# Editing an antibody Fv against a Pseudomonas rhodanese-like domain

The surface covered by the binder is a patch of helices and adjoining loops on a rhodanese-like domain-containing protein from an unclassified Pseudomonas. Arginines and lysines run across it, with a histidine and neighbouring aspartates on one side and a tryptophan and an isoleucine on the other. The binder is an antibody Fv, made of VH and VL domains. All structures and binding outcomes described here are computational predictions, and none has been measured.

Target sequence: MTALWSETALQLIDVRDGHDHLTLSLGGINIPWRELPQRLAETVAGVETVVYCKSGIRSLKALRAISTAVGERRCRSLTGGLDAYVAAGCQERLRRAEVGQ

Starting design: VH: QVQLQQSGPELEKPGASVKISCKASGYTFTDYYMNWVKQSHGKSLEWIGLIYPGNGYTSYNQKFRGKATLTVDKSSSTAYMDLLSLTSEDSAVYFCARSEDAEIPFAYWGSGTPVTVSS VL: DIELTQSPAIMSASPGEKVTMTCSASSSLLLIHWYQQKSGTSPKRWIYDDSKLASGVPGRFSGSGSGNSYSLTISSVEAEDDATYYCQQTDDSPRTFGSGTKVEIK

Folding the sequences together gives this model.
């Protein structure tokens, strides 16, 4: 987990609901998983891509469910999701929307 | 421990409005979604909507737009639901329930507030 | 809206029997969740993310399925399992619940 964040050019895709992305995320592009097949043009082809969600379970299942649309792109799911990143004490990628103050 | 304490039973006439409350304790109120759920007698559970107390964000089931309004008072850690223009079809038990994200199932529920609308 | 159809609506079982109930979705889902509700009480999260047992849920409960079809199984029912069980999807808005399966222990 830590090595993913520190060395390689990676494209992150948050497949959760948009408001969840705003409240706390690992950054990257927010594309809800049902929309991802139709919105692949918003992503950079040829870059290693990591999809994530809160626990890593939904993003893994989502990636498998849309595997035909993803095709030959190098995509994988973040094991343990946002929760594991936070539990490991990592902070570098955390993004938090400011609450209207 | 997380607790969600709801206001007591309501008996109202058709056309009235009611405001029910859900007071939260045992956690940081502004960091979690508060959901509202309707359960009519003999019927399944219906999700009404959610509110995020930290910024006031709401999302409603379209069926309940114009019927229910969700608000919070951050200073008292209390969520509210207003039901407008009551009819007999609004007679139900109404629950508040906390979730961590919009897609996460509800681990904590209030005890429920019965609302009865009679002529 | 994603419709969840639970079957059967009502079932009876004797202590020690294996019971299975189903939840069918009108659209393919990533995950299903289950709640237990006893008469006069609030629902309790019971099984989440298809198969994970909530805290305090006995090991005789299990969940399975994928896509459009999901099941909750009690391997050997006990008197305390007398309740209504609801499935829920949170993949799409609005979140929806199944109509429930009432389990009566005789």
């Amino acid at each position: 987990m830590t090595a993913l964040w520190s060395e390689t050019a990676l494209q992150l895709i948050d497949v959760r609901d948009g408001h969840d992305h705003l409240t706390l995320s690992l950054g990257g592009i927010n594309i809800p998983w049902r929309e991802l097949p139709q919105r692949l043009a918003e992503t950079v082809a040829g870059v290693e891509t990591v999809v994530y969600c809160k626990s890593g379970i939904r993003s893994l299942k989502a990636l498998r469910a849309i595997s035909t649309a993803v095709g030959e792109r190098r995509c994988r799911s973040l094991t343990g999701g946002l929760d594991a990143y936070v539990a490991a004490g990592c902070q570098e990628r955390l993004r938090r929307a400011e609450v209207g103050q | 421990q997380v607790q969600l304490q709801q206001s007591g039973p309501e008996l109202e006439k058709p056309g009235a409005s009611v405001k029910i409350s859900c007071k939260a304790s045992g956690y940081t109120f502004t960091d979690y979604y508060m959901n509202w759920v309707k359960q009519s007698h003999g019927k399944s559970l219906e999700w009404i909507g959610l509110i995020y107390p930290g910024n006031g964000y709401t999302s409603y089931n379209q069926k309940f737009r114009g019927k229910a309004t969700l608000t919070v008072d951050k200073s008292s850690s209390t969520a509210y639901m207003d039901l407008l223009s009551l009819t007999s079809e609004d007679s139900a038990v109404y629950f508040c329930a906390r979730s961590e994200d919009a897609e996460i199932p509800f681990a904590y529920w209030g005890s429920g507030t019965p609302v009865t609308v009679s002529s | 809206d994603i419709e969840l159809t639970q079957s059967p609506a009502i079932m009876s079982a004797s202590p020690g029997e294996k019971v299975t109930m189903t939840c069918s979705a009108s659209s393919s889902l990533l995950l299903i969740h289950w709640y237990q509700q006893k008469s006069g009480t609030s629902p309790k999260r019971w099984i989440y993310d298809d198969s994970k047992l909530a805290s305090g849920v006995p090991g005789r409960f299990s969940g399975s399925g994928s896509g459009n079809s999901y099941s909750l199984t009690i391997s050997s029912v006990e008197a305390e399992d007398d309740a209504t069980y609801y499935c829920q999807q949170t993949d799409d808005s609005p979140r929806t619940f199944g109509s429930g399966t009432k389990v009566e222990i005789k």

Residues are numbered sequentially along each chain. Binder residues carry the prefix VH or VL, and those without a prefix belong to the target. In the starting model, CDR-H1 and CDR-H2 gather around His19, CDR-H3 lies across Arg16, Asp17, Asp20, Lys54 and Arg58, and VL covers Trp33, Ile57, Arg58 and Lys61. In each round a script edits the baseline, meaning the best design so far, and the variant is compared with it.

## Round 1: VH Y52R and VL D50F

With VH Y52R and VL D50F together, predicted affinity falls sharply. In the baseline, VH Tyr52 of CDR-H2 rests against the helical residues His19 and Thr23, while VL Asp50 of CDR-L2 forms a salt bridge with Lys61. The variant has no reliable pose from which to read new contacts. Arginine replaces a flat ring with a flexible positive chain, and phenylalanine cannot pair with lysine's charge, so either edit could be responsible. Both are discarded.

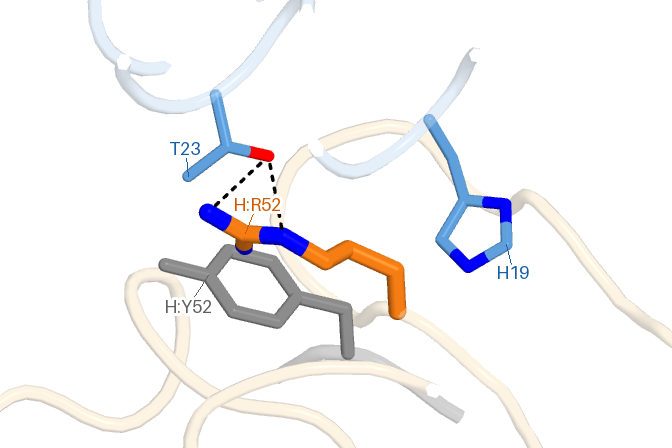
VH Y52R beside His19 and Thr23, with the old side chain in gray, the new one in orange and target residues in blue. These views use one predicted model apiece and draw its polar contacts as dashes; the discussion ignores those that don't recur across predictions.

## Round 2: VH N55Y

Predicted affinity falls when VH N55Y is made in CDR-H2. The original asparagine hydrogen-bonds to His19, and with tyrosine the complex cannot be modelled with confidence. A small amide may suit this spot because it meets the histidine at short range, whereas tyrosine holds its polar group at the far end of a bulky ring. VH Asn55 stays.

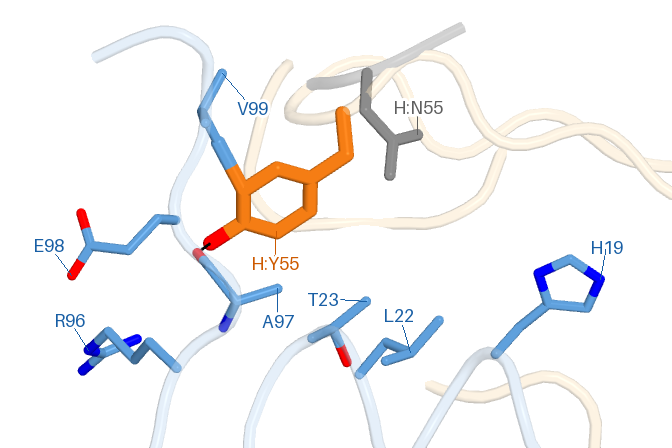
VH N55Y with nearby target residues, including His19, Leu22 and Thr23.

## Round 3: VH D31S/A102T

The pair VH D31S/A102T raises predicted affinity and becomes the baseline. VH position 31, in CDR-H1, has no persistent contact with the target as either aspartate or serine. In CDR-H3, VH Ala102 lies against Asp17 and makes a backbone hydrogen bond to Asp20. Threonine keeps that bond, shifts its packing to Asp20 and adds a further hydrogen bond to it. A hydroxyl is a natural partner for a carboxylate, which makes the threonine the likelier source of the gain, although neither edit is tested alone.

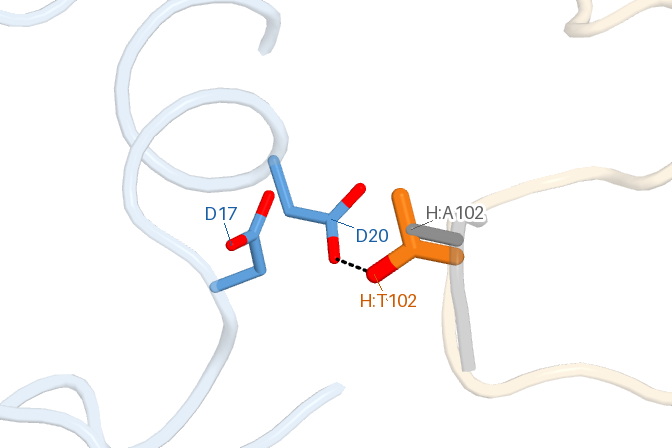
VH A102T next to Asp17 and Asp20.

## Round 4: VH D101L

VH D101L brings a large fall in predicted affinity. VH Asp101, in CDR-H3, forms a salt bridge with the loop residue Arg16 and packs against Asp20 and Lys54, tolerating the nearby negative charge of Asp20. Leucine preserves the packing but loses the bridge. New contacts appear elsewhere, from VH Thr102 and VH Glu103 to Asp17 and from the VL Ser28 backbone to Arg34, yet they do not compensate. The attraction to Arg16 seems to outweigh any repulsion from Asp20, and the edit is dropped.

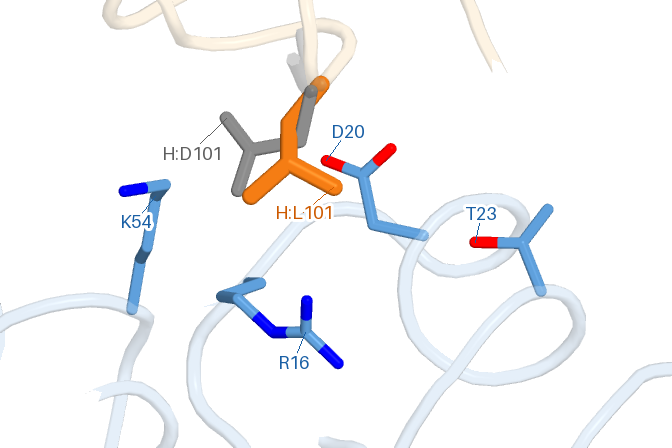
VH D101L among Arg16, Asp20, Thr23 and Lys54.

## Round 5: VH D101N/I104W

Combining VH D101N/I104W lowers predicted affinity steeply. VH Asn101 retains contact with Asp20 but loses both the Arg16 salt bridge and the packing against Lys54. Further along CDR-H3, VH Trp104 leans on Lys54 as the isoleucine did, so its larger ring finds no new partner. The missing charge is a plausible cause, but this round cannot separate it from the added bulk. Neither edit is kept.

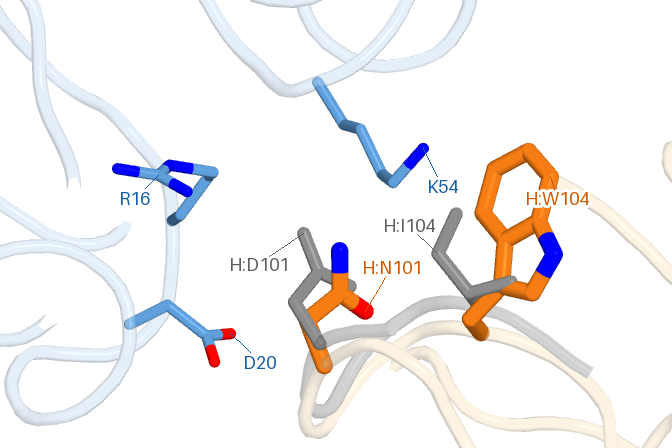
VH D101N/I104W with Arg16, Asp20 and Lys54.

## Round 6: VH D101N

On its own, VH D101N also makes predicted affinity fall a long way. Asparagine is close to aspartate in size and here packs against both Asp20 and Lys54, but it forms no salt bridge with Arg16. This edit is therefore enough to cause a large loss without the tryptophan. Taken with the leucine result, it suggests that the position needs negative charge, for which shape and polarity are poor substitutes. The baseline is unchanged.

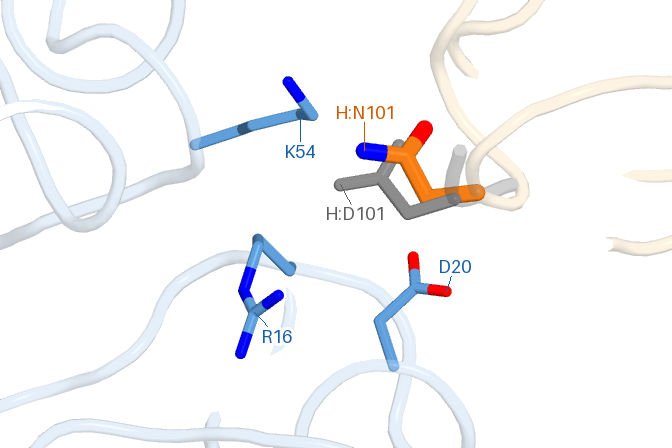
VH D101N alongside Arg16, Asp20 and Lys54.

## Round 7: VH E103W

Predicted affinity declines with VH E103W. The CDR-H3 glutamate lies along the helical residue Arg58 and forms a salt bridge with it, while also sitting near the like charge of Asp20. Tryptophan removes that repulsion, packs against Asp17 and is linked to Arg58 by a backbone hydrogen bond. These contacts appear to be worth less than the ion pair they replace, so VH Glu103 remains.

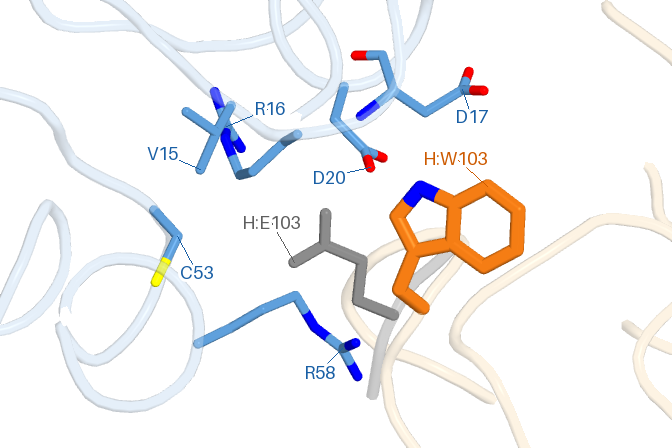
VH E103W and surrounding target residues, including Asp17, Asp20 and Arg58.

## Round 8: VH D101L and VL K52W

When VH D101L is joined by VL K52W, predicted affinity falls far below the baseline. VL Lys52, in CDR-L2, only grazes Ile57, whereas VH Asp101 supplies the bridge to Arg16. No dependable pose emerges for the variant. Since the leucine alone already causes a large loss, little can be learned about the tryptophan except that it offers no rescue. Both edits are set aside.

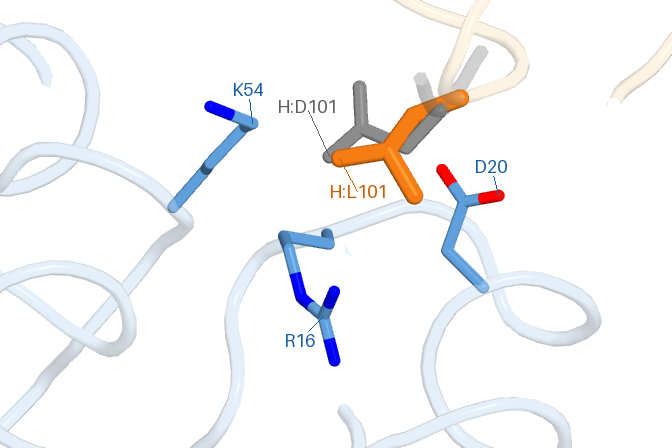
VH D101L in relation to Arg16, Asp20 and Lys54.

## Round 9: VH Y33F and VL L30N

A steep fall in predicted affinity follows VH Y33F with VL L30N. VH Tyr33 of CDR-H1 packs against His19 and hydrogen-bonds to His19 and Asp20, and phenylalanine lacks its hydroxyl. VL Leu30 of CDR-L1 touches Trp33, Arg58, Lys61 and Ala62, with a backbone hydrogen bond to Lys61, and asparagine offers less nonpolar surface. The variant's placement is too uncertain to show which contacts survive. Losing the hydroxyl could well be costly, but the two effects are not separated, and the pair is rejected.

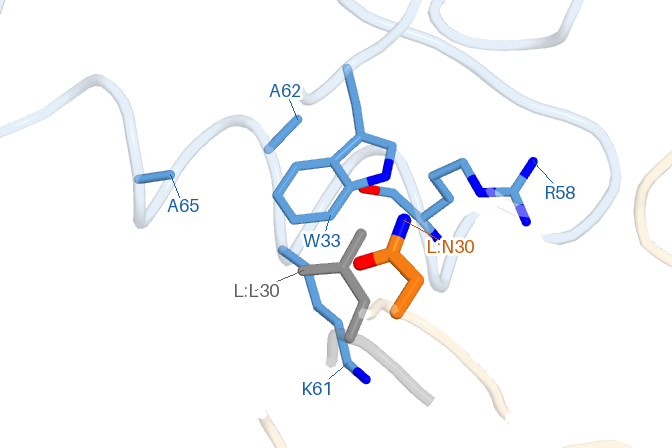
VL L30N with Trp33, Arg58, Lys61, Ala62 and Ala65.

## Round 10: VH E100H

VH E100H causes predicted affinity to fall. In the baseline this CDR-H3 glutamate packs against Lys54, and histidine does the same, so the direct contacts do not explain the result. The glutamate does form a salt bridge with Lys54 in the starting model, which suggests that a largely neutral histidine gives up a useful electrostatic attraction. VH Glu100 is retained.

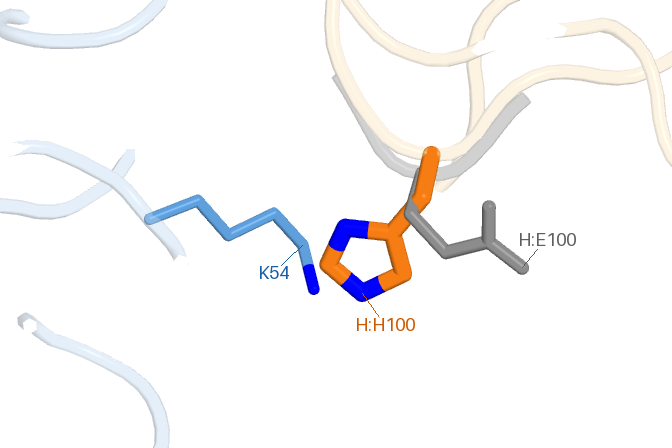
VH E100H beside Lys54.

## Round 11: VH D101E

With VH D101E, predicted affinity rises, and the variant becomes the baseline. Glutamate reproduces the aspartate's contacts: the Arg16 salt bridge, the packing against Asp20 and Lys54, and the closeness to Asp20's charge. Next door, VH Thr102 gains packing against Asp17, but this also occurs in variants that fare worse and is unlikely to explain the gain. Unlike leucine and asparagine, glutamate preserves the charge, and its extra methylene may let it meet Arg16 with less strain.

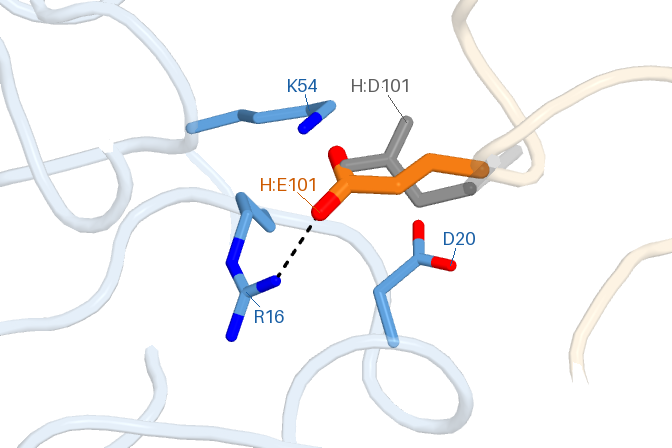
VH D101E among Arg16, Asp20 and Lys54.

## Round 12: VH I104S/F106L and VL L30N/D91S

Predicted affinity rises with VH I104S/F106L and VL L30N/D91S, and all four edits are carried forward. In CDR-H3, VH Ser104 only brushes Lys54, where isoleucine packed against it, and VH position 106 has no lasting target contact before or after. VL Asn30 keeps the Trp33 contact and the backbone bond to Lys61, while trading packing against Lys61 and Ala62 for Arg58. In CDR-L3, VL Asp91 has by now come to pair with Arg34. Serine gives up that salt bridge and only skims Trp33 and Arg34.

The surrounding interface also adjusts. VL Asp92 packs against Arg34, VL Asp49 against Ile57 and VH Glu103 against Asp17, while VL Leu31 leaves Lys61 and VH Glu103 is no longer close to Asp20's charge. Smaller side chains may allow the loops to settle better, but no single edit can be credited. Because VL Asn30 is tolerated here, VH Y33F becomes the stronger suspect in round 9, although the backgrounds differ.

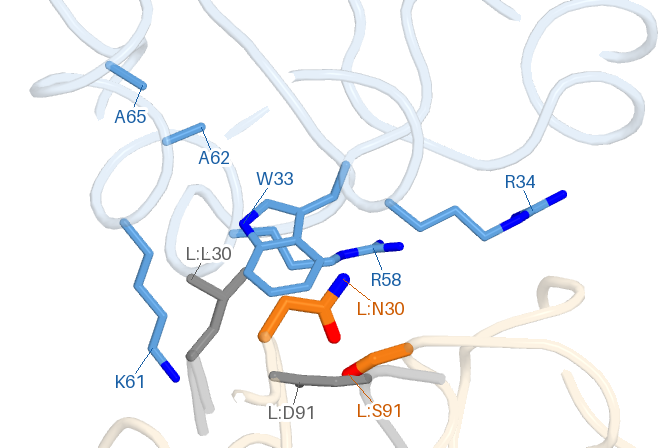
VL L30N/D91S with nearby target residues, including Trp33, Arg34, Arg58 and Lys61.

## Round 13: VH N55Q/Y57V and VL D49A/D50A

Together, VH N55Q/Y57V and VL D49A/D50A produce a large fall in predicted affinity. In the baseline, VH Asn55 hydrogen-bonds to His19 and VH Tyr57 packs against it, while in CDR-L2 VL Asp49 touches Ile57 and VL Asp50 pairs with Lys61. The edits lengthen the amide, remove the ring and strip away both carboxylates, disturbing both sides of the interface at once. The variant yields no trustworthy pose, and the loss cannot be apportioned. None of the edits is adopted.

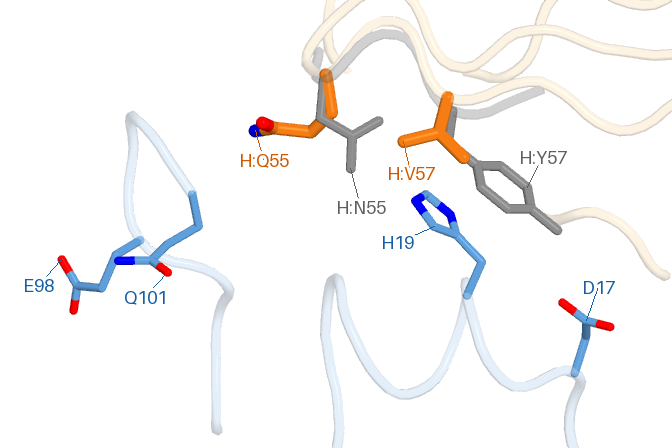
VH N55Q/Y57V laid onto the earlier design's pose, with Asp17, His19, Glu98 and Gln101 of the target.

## Round 14: VH E101P/E103N and VL N30Y/L31I

Predicted affinity drops heavily under VH E101P/E103N and VL N30Y/L31I. All four positions meet Arg58 in the baseline: VH Glu101 now bridges to it as well as to Arg16, VH Glu103 also pairs with it, and VL Asn30 and VL Leu31 pack against it. The variant cannot be placed confidently. Removing both acids is a likely cause, given the earlier losses at these positions, though proline's rigid backbone and the reshaped CDR-L1 side chains may contribute. The baseline stands.

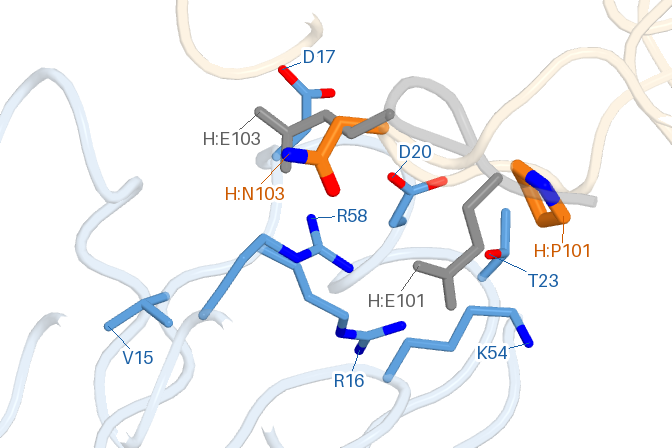
VH E101P/E103N laid onto the earlier design's pose, with target residues including Arg16, Asp20, Lys54 and Arg58.

## Round 15: VH E101D

Returning to aspartate through VH E101D makes predicted affinity fall. The shorter acid still packs against Asp20 and Lys54 and pairs with Arg58, but it loses Arg16. Elsewhere, VL Asp92 stops packing against Arg34, VH Glu100 approaches the like charge of Asp83, and VH Glu103 nears Asp20 while gaining a hydrogen bond to the Asp17 backbone. Aspartate reaches Arg16 in earlier designs, so the advantage of glutamate here seems to be its ability to span both arginines. VH Glu101 is kept.

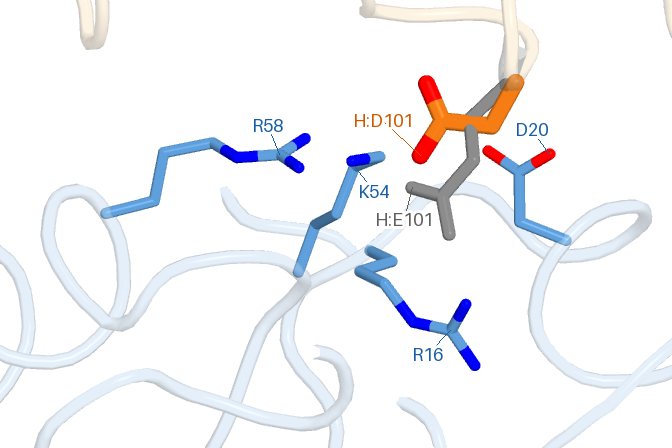
VH E101D with Arg16, Asp20, Lys54 and Arg58.

## The final design

The best design overall is that of round 12, which carries VH D31S/D101E/A102T/I104S/F106L and VL L30N/D91S. Its predicted affinity is far above that of the starting design, and its interface is modelled with confidence.

Final design: VH: QVQLQQSGPELEKPGASVKISCKASGYTFTSYYMNWVKQSHGKSLEWIGLIYPGNGYTSYNQKFRGKATLTVDKSSSTAYMDLLSLTSEDSAVYFCARSEETESPLAYWGSGTPVTVSS VL: DIELTQSPAIMSASPGEKVTMTCSASSSLNLIHWYQQKSGTSPKRWIYDDSKLASGVPGRFSGSGSGNSYSLTISSVEAEDDATYYCQQTSDSPRTFGSGTKVEIK

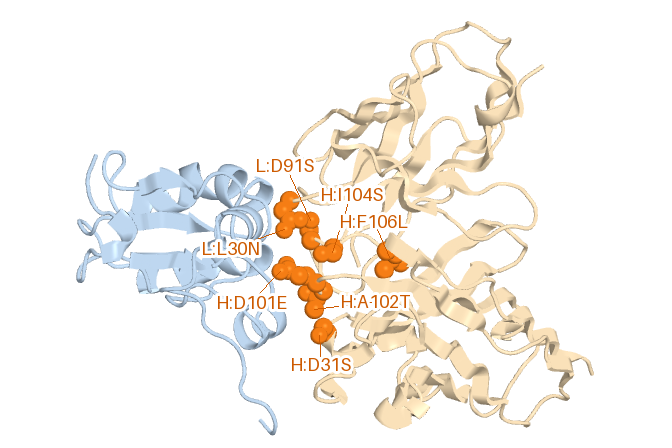
The whole final complex, with the target in pale blue, the binder in pale orange and side chains that differ from the start as orange spheres.

## What the target asks of a binder

The predictions favor an acidic CDR-H3 facing Arg16, Lys54 and Arg58. The clearest preference is at VH position 101, where glutamate outperforms aspartate and the neutral replacements tested fare far worse. Glutamates are also preferred at VH positions 100 and 103, opposite Lys54 and Arg58. Among these acids, VH Thr102 offers a small hydrogen-bonding side chain to Asp20, although its benefit is seen only alongside another edit.

Around His19, the models favor keeping the compact amide of VH Asn55 and the rings of VH Tyr33, Tyr52 and Tyr57, with the caveat that the tyrosines are changed only in combinations. On the other side, VL Asn30 and VL Leu31 cover Trp33, Ile57 and Arg58, while VL Asp50 and VL Asp92 pair with Lys61 and Arg34. Serine is tolerated at VH position 104 and VL position 91 within the combination tested, so not every starting contact needs preserving. The changes to avoid, on these predictions, are neutralizing the CDR-H3 acids, putting bulky aromatics at VH positions 55 or 103, and stripping contacts from His19 and Lys61 together.